# A helical minibinder on an ACT domain-containing protein

The binder covered a surface where a group of strands met a helix on the target, an ACT domain-containing protein from Thermoprotei. Aromatic and aliphatic side chains lay beside polar strand residues, with acidic groups around the margins. The 66-residue minibinder made most of its contacts through the first of its three helices. Every structure here was computed, and every statement about binding was inferred from those models without any measurement.

Target sequence: MPRKKTSEDEEKITVADAVRIAVTNRASYLECLRDGVVNYTWLAEKIMNDVERITKKKKVNIDAVKAALIRFQQDLQQEETTQRTTVGYVISKSTTELQNDITVITMKKEVVERRFEQLFKLAGETRFFNLNQGKKVYTIVISSEDVPELLRVFDKKEVLDKLDNQSAIIIISPYEIVNTPGVVSFITRLLYVNGVNITQLNSSYTDTILILPKEQALKAYHILEETIEEFRSMIKTPITT

Starting binder sequence: SRRRRARQAMRAAFQILEAAVRSGRISDEKFEEAVEALREIYQSENDEDFVERLEEFLRLVFGLLQ

Folding the sequences together gives this model.
């Protein structure tokens, strides 16, 4: 049972709270701060306008913002276990590819399993191919122009569902992603806070594959490219303690 | 590009092998051997014999699915 709901509703946001909000709203700032690879003065300057807006103060002392960043970093790092690479490093080394005109086809497991050999051969000949496993079904994600050949391998009557007009985003990451927890979580949070809904996501070896309607995929592609470039820029900035 | 197609072929092989082991079509041991072979190919992707090793791996996968 809440004790003082009304007092919480009217309290002003402190500089410390505004810094946490401003950094958390920018996933690249949050992860670089967590990893200790960003200059505090540089980041304080970058978020100053946001902090002033959030606190509704005309002038905020940059030293107060810097001190809040240092404290927030300490809190973030208390949650960490030992890691050899960072989410920021993996993202900075990742690239993205957009494939339009994708169709999603769902079939019962036993139908697909009888023809793994033919499916593998088809996958090598298509512009795009991805296989997802569900409990009772497989979902085959394929370039739309290749659907007729898929339907020659599998009887059209065996198709349970067909979803056209999708796009695929392939996030190609360095091998270190295998041993870097949190990369997929970072991607999904990044897209969520930017209003992008992910219909399907699959991690396959070092690739992360997103399936979305074309309009959503274009937005997601833009956000991912901007974020990757931000990480690349931040990593090149000299780091001081 | 040729690199993009190679990555797609490797991804498809992994996805189908994973489905095959879960369905009992291939053994866990054969799956683990295939995954290790895939890892080695990926880690040497800049080598001049990369395409040849990929083609050998794809033939291995095809044989396992029969």
């Amino acid at each position: 049972m809440p004790r003082k709901k009304t007092s919480e509703d009217e309290e002003k946001i402190t500089v410390a709270d505004a810094v946490r909000i401003a950094v958390t709203n920018r996933a690249s700032y949050l992860e670089c701060l967590r990893d200790g690879v960003v200059n505090y003065t540089w980041l304080a300057e970058k978020i100053m306008n946001d902090v002033e807006r959030i606190t509704k103060k005309k002038k905020v002392n940059i030293d107060a913002v810097k001190a809040a960043l240092i404290r927030f970093q300490q809190d973030l790092q208390q949650e960490e276990t030992t890691q050899r690479t960072t989410v920021g490093y993996v993202i900075s080394k990742s690239t993205t590819e957009l494939q339009n005109d994708i169709t999603v086809i769902t079939m019962k497991k036993e139908v697909v399993e009888r023809r793994f050999e033919q499916l593998f051969k088809l996958a090598g000949e298509t512009r795009f191919f991805n296989l997802n496993q569900g409990k009772k079904v497989y979902t085959i994600v394929i370039s739309s122009e290749d659907v007729p050949e898929l339907l020659r391998v599998f009887d059209k009557k065996e198709v349970l569902d067909k979803l056209d007009n999708q796009s695929a985003i392939i996030i190609i990451s360095p091998y270190e992603i295998v041993n870097t927890p949190g990369v997929v979580s970072f991607i999904t949070r990044l897209l969520y806070v930017n209003g992008v809904n992910i219909t399907q996501l699959n991690s396959s070896y070092t690739d992360t594959i997103l399936i979305l309607p074309k309009e959503q995929a274009l937005k997601a592609y833009h956000i991912l490219e901007e974020t990757i470039e931000e990480f690349r820029s931040m990593i090149k900035t000299p780091i001081t303690t | 590009s040729r690199r993009r197609r190679a990555r797609q072929a490797m991804r498809a092989a992994f996805q189908i092998l994973e489905a095959a082991v879960r369905s009992g079509r291939i053994s866990d041991e054969k799956f683990e051997e295939a995954v290790e072979a895939l890892r080695e190919i990926y880690q040497s992707e800049n080598d001049e014999d990369f395409v040849e090793r990929l083609e050998e791996f794809l033939r291995l996968v095809f044989g396992l699915l029969q």

All mutations were in the binder, and each variant was built on and compared with the best design so far. Residues numbered up to 66 below belong to the binder, and those numbered 97 or higher belong to the target.

## Helix 1 and the target's strands

Q8F/R22M/L58A was a much poorer predicted binder than the starting design. Binder Q8 had hydrogen bonded to the backbone of target A123 and T126. Phenylalanine lay against R127, F128 and F129, but its ring could not supply those bonds. M22 touched Q133 as arginine had, while A58 in helix 3 no longer reached F120. Binder Q15 also lost its hydrogen bond to S204. Both polar and hydrophobic contacts had gone, and the cost could not be assigned to one mutation.

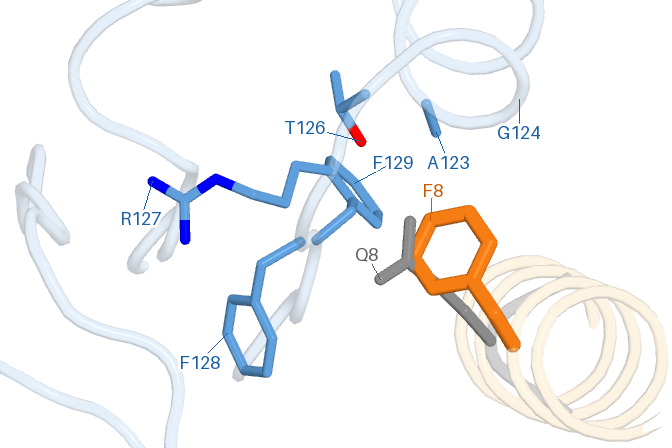
Q8F near target A123, T126, R127, F128 and F129, with the old side chain in gray, the new one in orange and target residues in blue. In every panel, a dashed line is a polar contact in that particular model; the text follows the consensus of the predictions, so the two can differ.

With A19L/A20V/Q43E, predicted affinity decreased sharply, and the binder could not be placed reliably. A19 had sat against target F116 and Y138, and A20 against F116, whereas Q43 in helix 2 had only grazed Y175. Enlarging two alanines that faced aromatic rings may have crowded the interface, though this variant did not separate the effects.

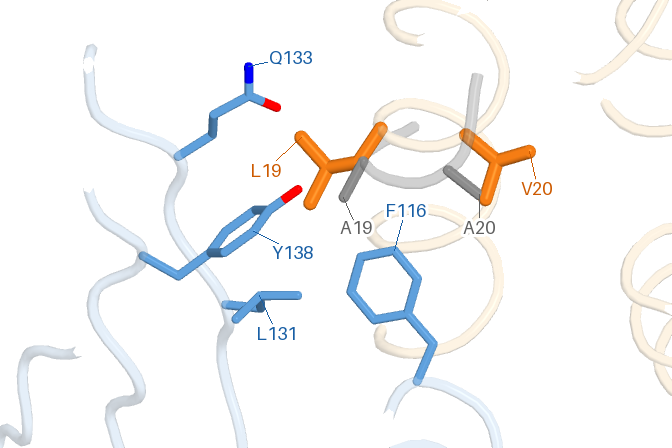
A19L and A20V beside target F116, L131, Q133 and Y138.

R11F was disfavored by the calculation. Binder R11 had lain along S204, D207 and I209 and formed a salt bridge with D207. The phenyl ring stayed near S204 and D207 and reached Y205, but gave up I209 and the charge pairing. Helix 3 also lost some contact with the target. An aromatic contact appeared to be a poor exchange for a positive charge beside an aspartate.

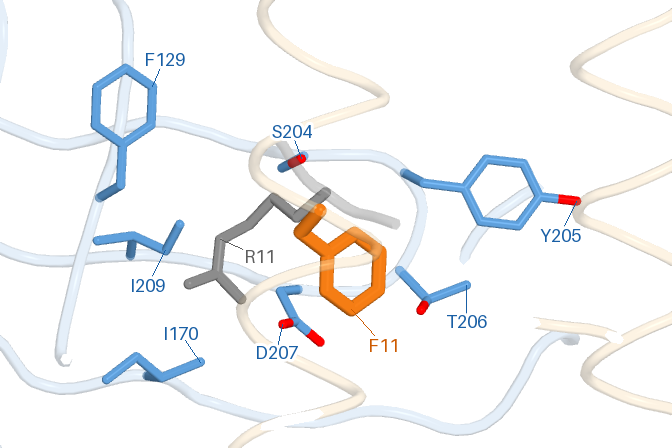
R11F among target F129, S204, Y205, D207 and I209.

A19L alone had a strongly negative predicted effect, again leaving no dependable model of the complex. This mutation was therefore enough to produce the kind of loss seen in the earlier triple variant. The space that alanine's methyl group occupied against F116 and Y138 probably could not accept a bulky, branched side chain.

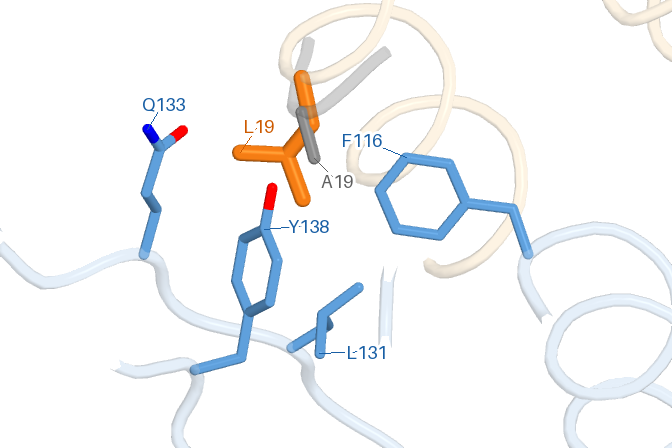
A19L with target F116, L131, Q133 and Y138.

A19M also gave a poorer predicted binder, although the loss was smaller. Methionine kept F116 and Y138 and extended to L131 and Q133, while binder Q15 lost its packing against L131. A flexible, unbranched chain may have found room where leucine could not, at some cost to its neighbor. Touching more of the target did not make a better design.

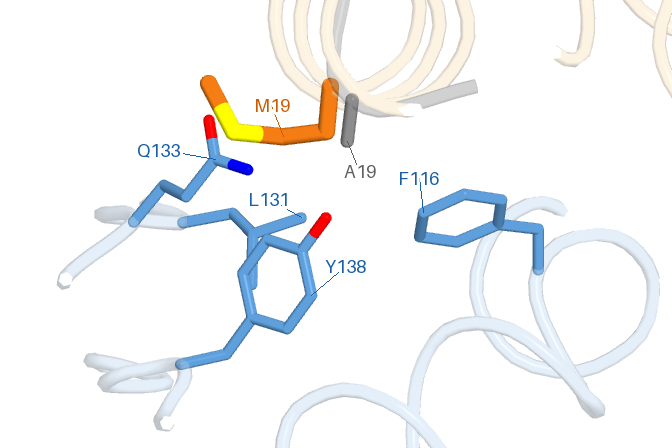
A19M with target F116, L131, Q133 and Y138.

Predicted affinity increased with Q8N. Glutamine had bonded to the backbone of A123 and T126. Asparagine, one methylene shorter, bonded to the backbone of T126 and F129 and to the T126 side chain, and still rested on F128. Its amide seemed better placed to satisfy the polar groups where the target's loop entered a strand. The gain came despite binder R39 losing contact with Y175, and N8 was carried forward.

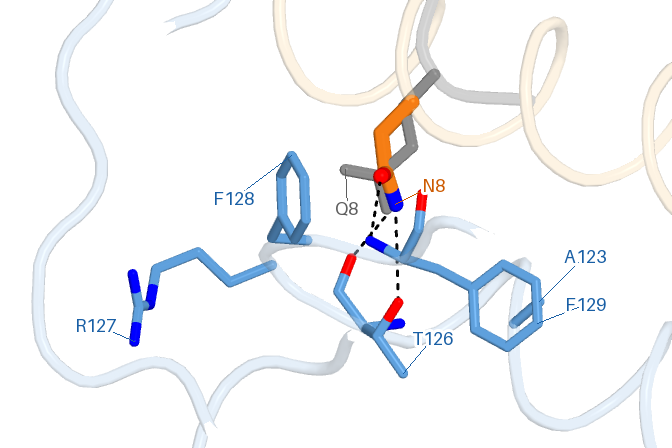
Q8N beside target A123, T126, R127, F128 and F129.

R5Y/R11E/S23R was strongly disfavored relative to the Q8N design, and its position on the target was uncertain. R5 had made no consistent contact, S23 had touched E113, and R11 had paired with D207. Glutamate at position 11 would bring a negative charge toward that aspartate. This was a plausible cause, consistent with R11F, but the other mutations could have contributed.

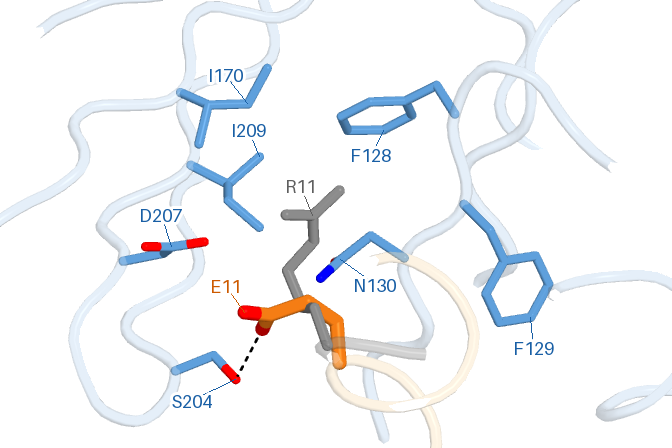
R11E near target F129, S204, D207 and I209.

## The aromatic face of the target's helix

R25H made a better predicted binder. In the loop after binder helix 1, arginine had hydrogen bonded to the backbone of E113. Histidine instead lay against F116, the ring already contacted by binder I16, A19 and A20. A compact ring that extended this cluster may have been worth more than a bond from a long, mobile side chain. The best design so far now carried Q8N/R25H.

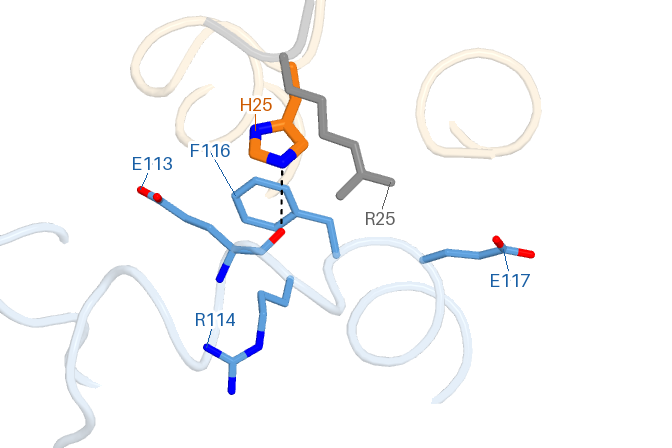
R25H near target E113, R114, F116 and E117.

The predicted effect of I16Q/Y42M/L58F was strongly negative, and no trustworthy arrangement of the two chains emerged. I16 had been nestled among F116, L119, F120 and F129, where a polar amide would find few partners. In helix 2, Y42 had contacted Y205 and hydrogen bonded to T206 through a group that methionine lacked. L58F added bulk beside F120. Any of these changes could have mattered.

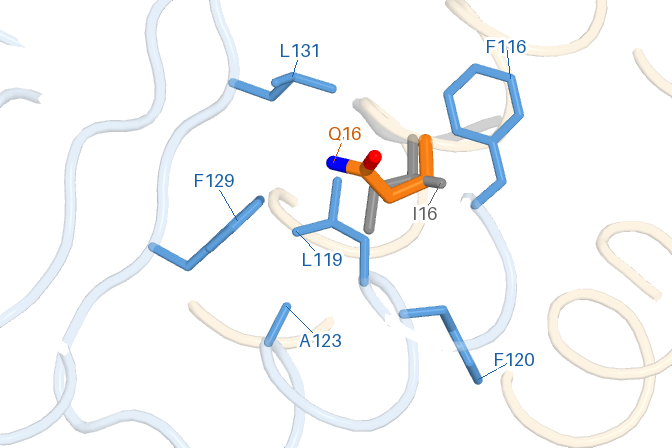
I16Q, with the variant laid onto the earlier design's pose, among target F116, L119, F120, A123, F129 and L131.

Predicted affinity fell steeply for R4M/A19T/L38P. M4 still touched E97 but lost arginine's salt bridge to it. T19 kept F116 and Y138 and exchanged Q133 for L131, bringing a branched, polar group into the alanine site. P38 scarcely reached Y205, which leucine had rested against, and proline may also have distorted helix 2. Binder F14 lost Y205 as well. None of the mutations was tested alone.

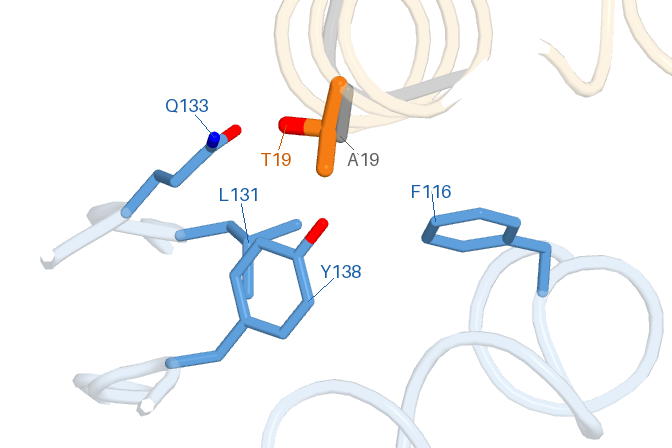
A19T with target F116, L131, Q133 and Y138.

## Around target Q133 and Y138

R22Y lowered predicted affinity. Arginine had only brushed Q133 in the best design so far, and tyrosine made fuller contact with it. Nothing else changed appreciably, so the contacts did not explain the loss.

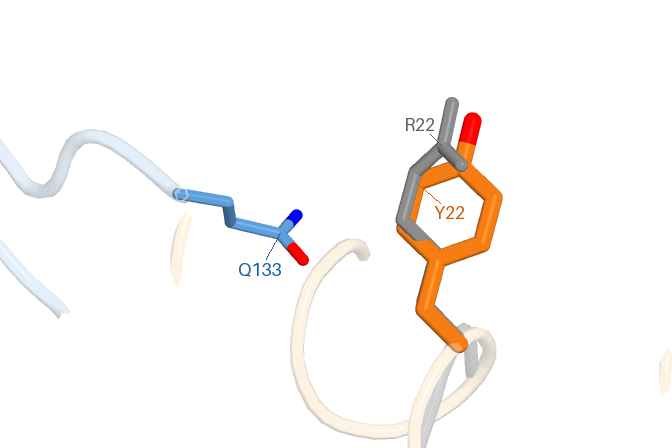
R22Y beside target Q133.

A19S was a far poorer predicted binder. Serine remained against F116 and Y138, and its backbone hydrogen bonded to Q133. Binder S23 gained hydrogen bonds to E113 and Q133, but H25 left F116. Since serine was only a little larger than alanine, bulk alone seemed unlikely to explain the results at position 19. The site appeared to need a side chain that was both small and nonpolar, and the added hydrogen bonds did not compensate.

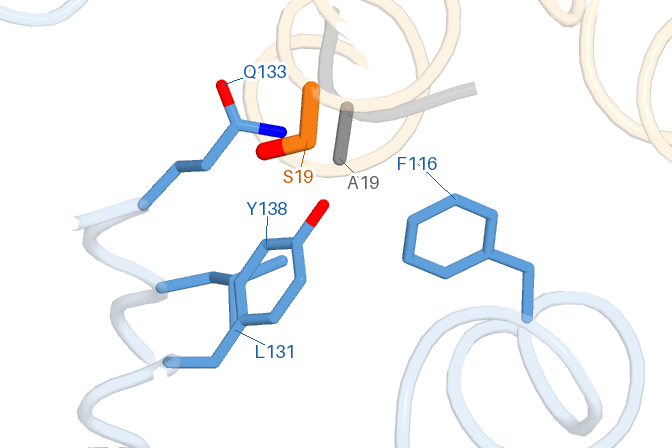
A19S with target F116, L131, Q133 and Y138.

The calculation strongly disfavored A19L/R22T/Y42I and gave no reliable binding geometry. Leucine again replaced the alanine facing F116, Q133 and Y138. R22T altered a marginal contact with Q133, and Y42I removed the ring and hydroxyl that had met Y205 and T206. A19L had already caused such a loss alone, so the result said little about its companions except that they did not rescue it.

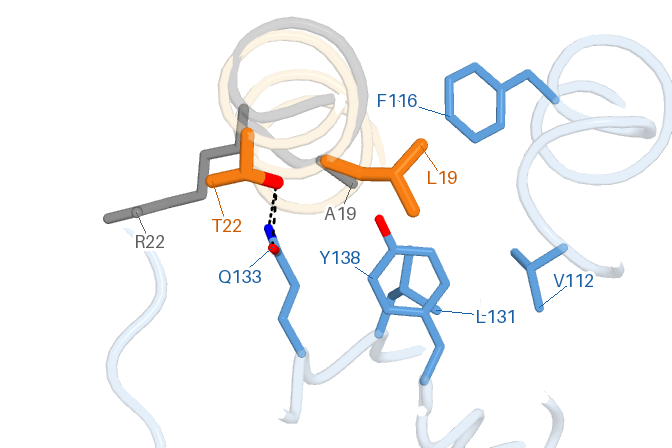
A19L and R22T near target V112, F116, L131, Q133 and Y138.

## The polar strand surface and helix 3

R11E/Q15M/S23D brought a large decrease in predicted affinity, with the complex left unresolved. Binder Q15 had hydrogen bonded to N130, S204 and the L131 backbone, a role that methionine could not fill. E11 and D23 would also place acids near target D207 and E113, respectively. Lost hydrogen bonds and charge repulsion were both plausible causes.

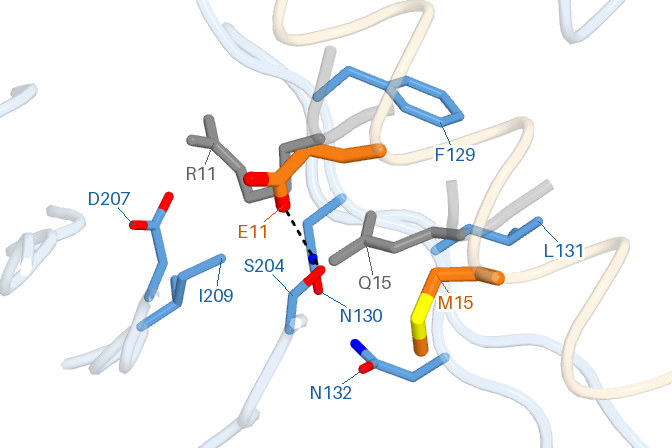
R11E and Q15M near target N130, L131, S204, D207 and I209.

For N8D/F14M/Q15Y, the predicted effect was large and negative. N8, which in the best design so far bonded to T126 and the backbone of A123, T126 and F129, became an aspartate that merely grazed R127. Aspartate matched asparagine in shape but could not donate hydrogen bonds to backbone carbonyls. M14 lost the contact that phenylalanine had made with Y205. Y15 still lay on N130 and S204, without glutamine's hydrogen bonds. The loss of both amides offered a likely explanation, though neither was isolated.

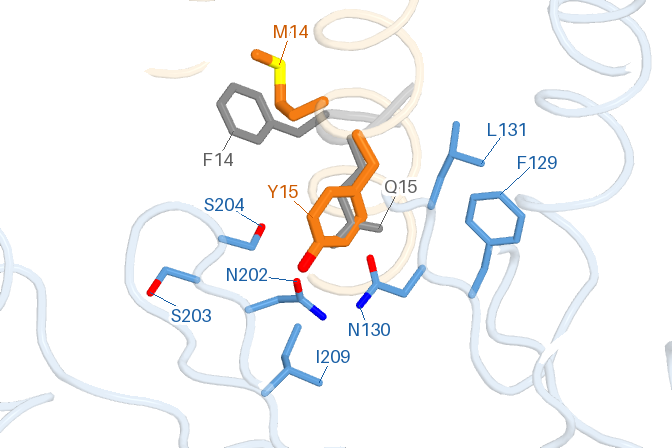
Q15Y and F14M near target F129, N130, L131, N202 and S204.

R22D/L54V/F62E was favored by the calculation. D22 formed a hydrogen bond to Q133, which arginine had hardly reached. Position 54 had no lasting target contact before or after. F62 had touched E117, F120 and K121, whereas E62 kept F120 and sat close to the like charge of E117, which would ordinarily be unfavorable. Elsewhere, binder R7 gained a hydrogen bond to T206 and a salt bridge with D207, L65 reached E117, and N8 lost its bond to A123. The new polar contacts may have outweighed the repulsion, but no single mutation could be credited. All three were kept.

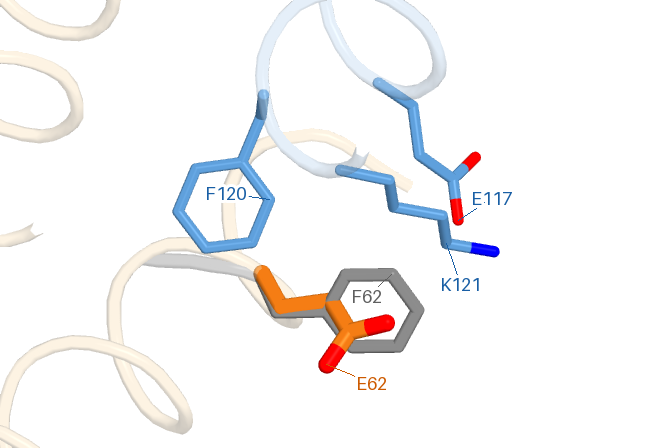
F62E beside target E117, F120 and K121.

## The interface as a whole

The best design overall was Q8N/R22D/R25H/L54V/F62E. It was a much better predicted binder than the starting design, and its interface was modelled with confidence.

Final binder sequence: SRRRRARNAMRAAFQILEAAVDSGHISDEKFEEAVEALREIYQSENDEDFVERVEEFLRLVEGLLQ

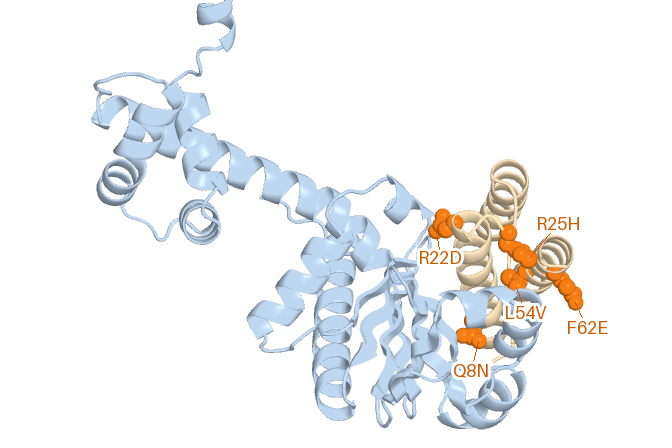
The final complex, with the target in pale blue, the binder in pale orange and side chains that differ from the start as orange spheres.

The predictions favored a hydrophobic center on target F116, F120 and F129. Binder I16 sat in its middle, with alanines at 12, 13, 19 and 20 around it and L58, V61 and L65 covering F120. The clearest preference was for alanine at 19, where larger side chains and polar serine were all disfavored. Histidine at 25, against F116, was preferred to arginine.

Along the strands, the predictions favored well-placed polar groups: asparagine at 8 for T126 and the nearby backbone, and arginine at 11 for D207. Glutamine at 15 bonded to N130 and L131, R4 paired with E97, and F14, L38 and Y42 covered Y205, although these residues were only changed in combinations. Support for D22 was likewise indirect, and E62 was not shown to help on its own. The changes to avoid, by these predictions, were replacing A19, removing the positive charge at 11, putting tyrosine at 22 and, less certainly, trading the hydrogen-bonding amides at 8 and 15 for side chains that only added surface contact.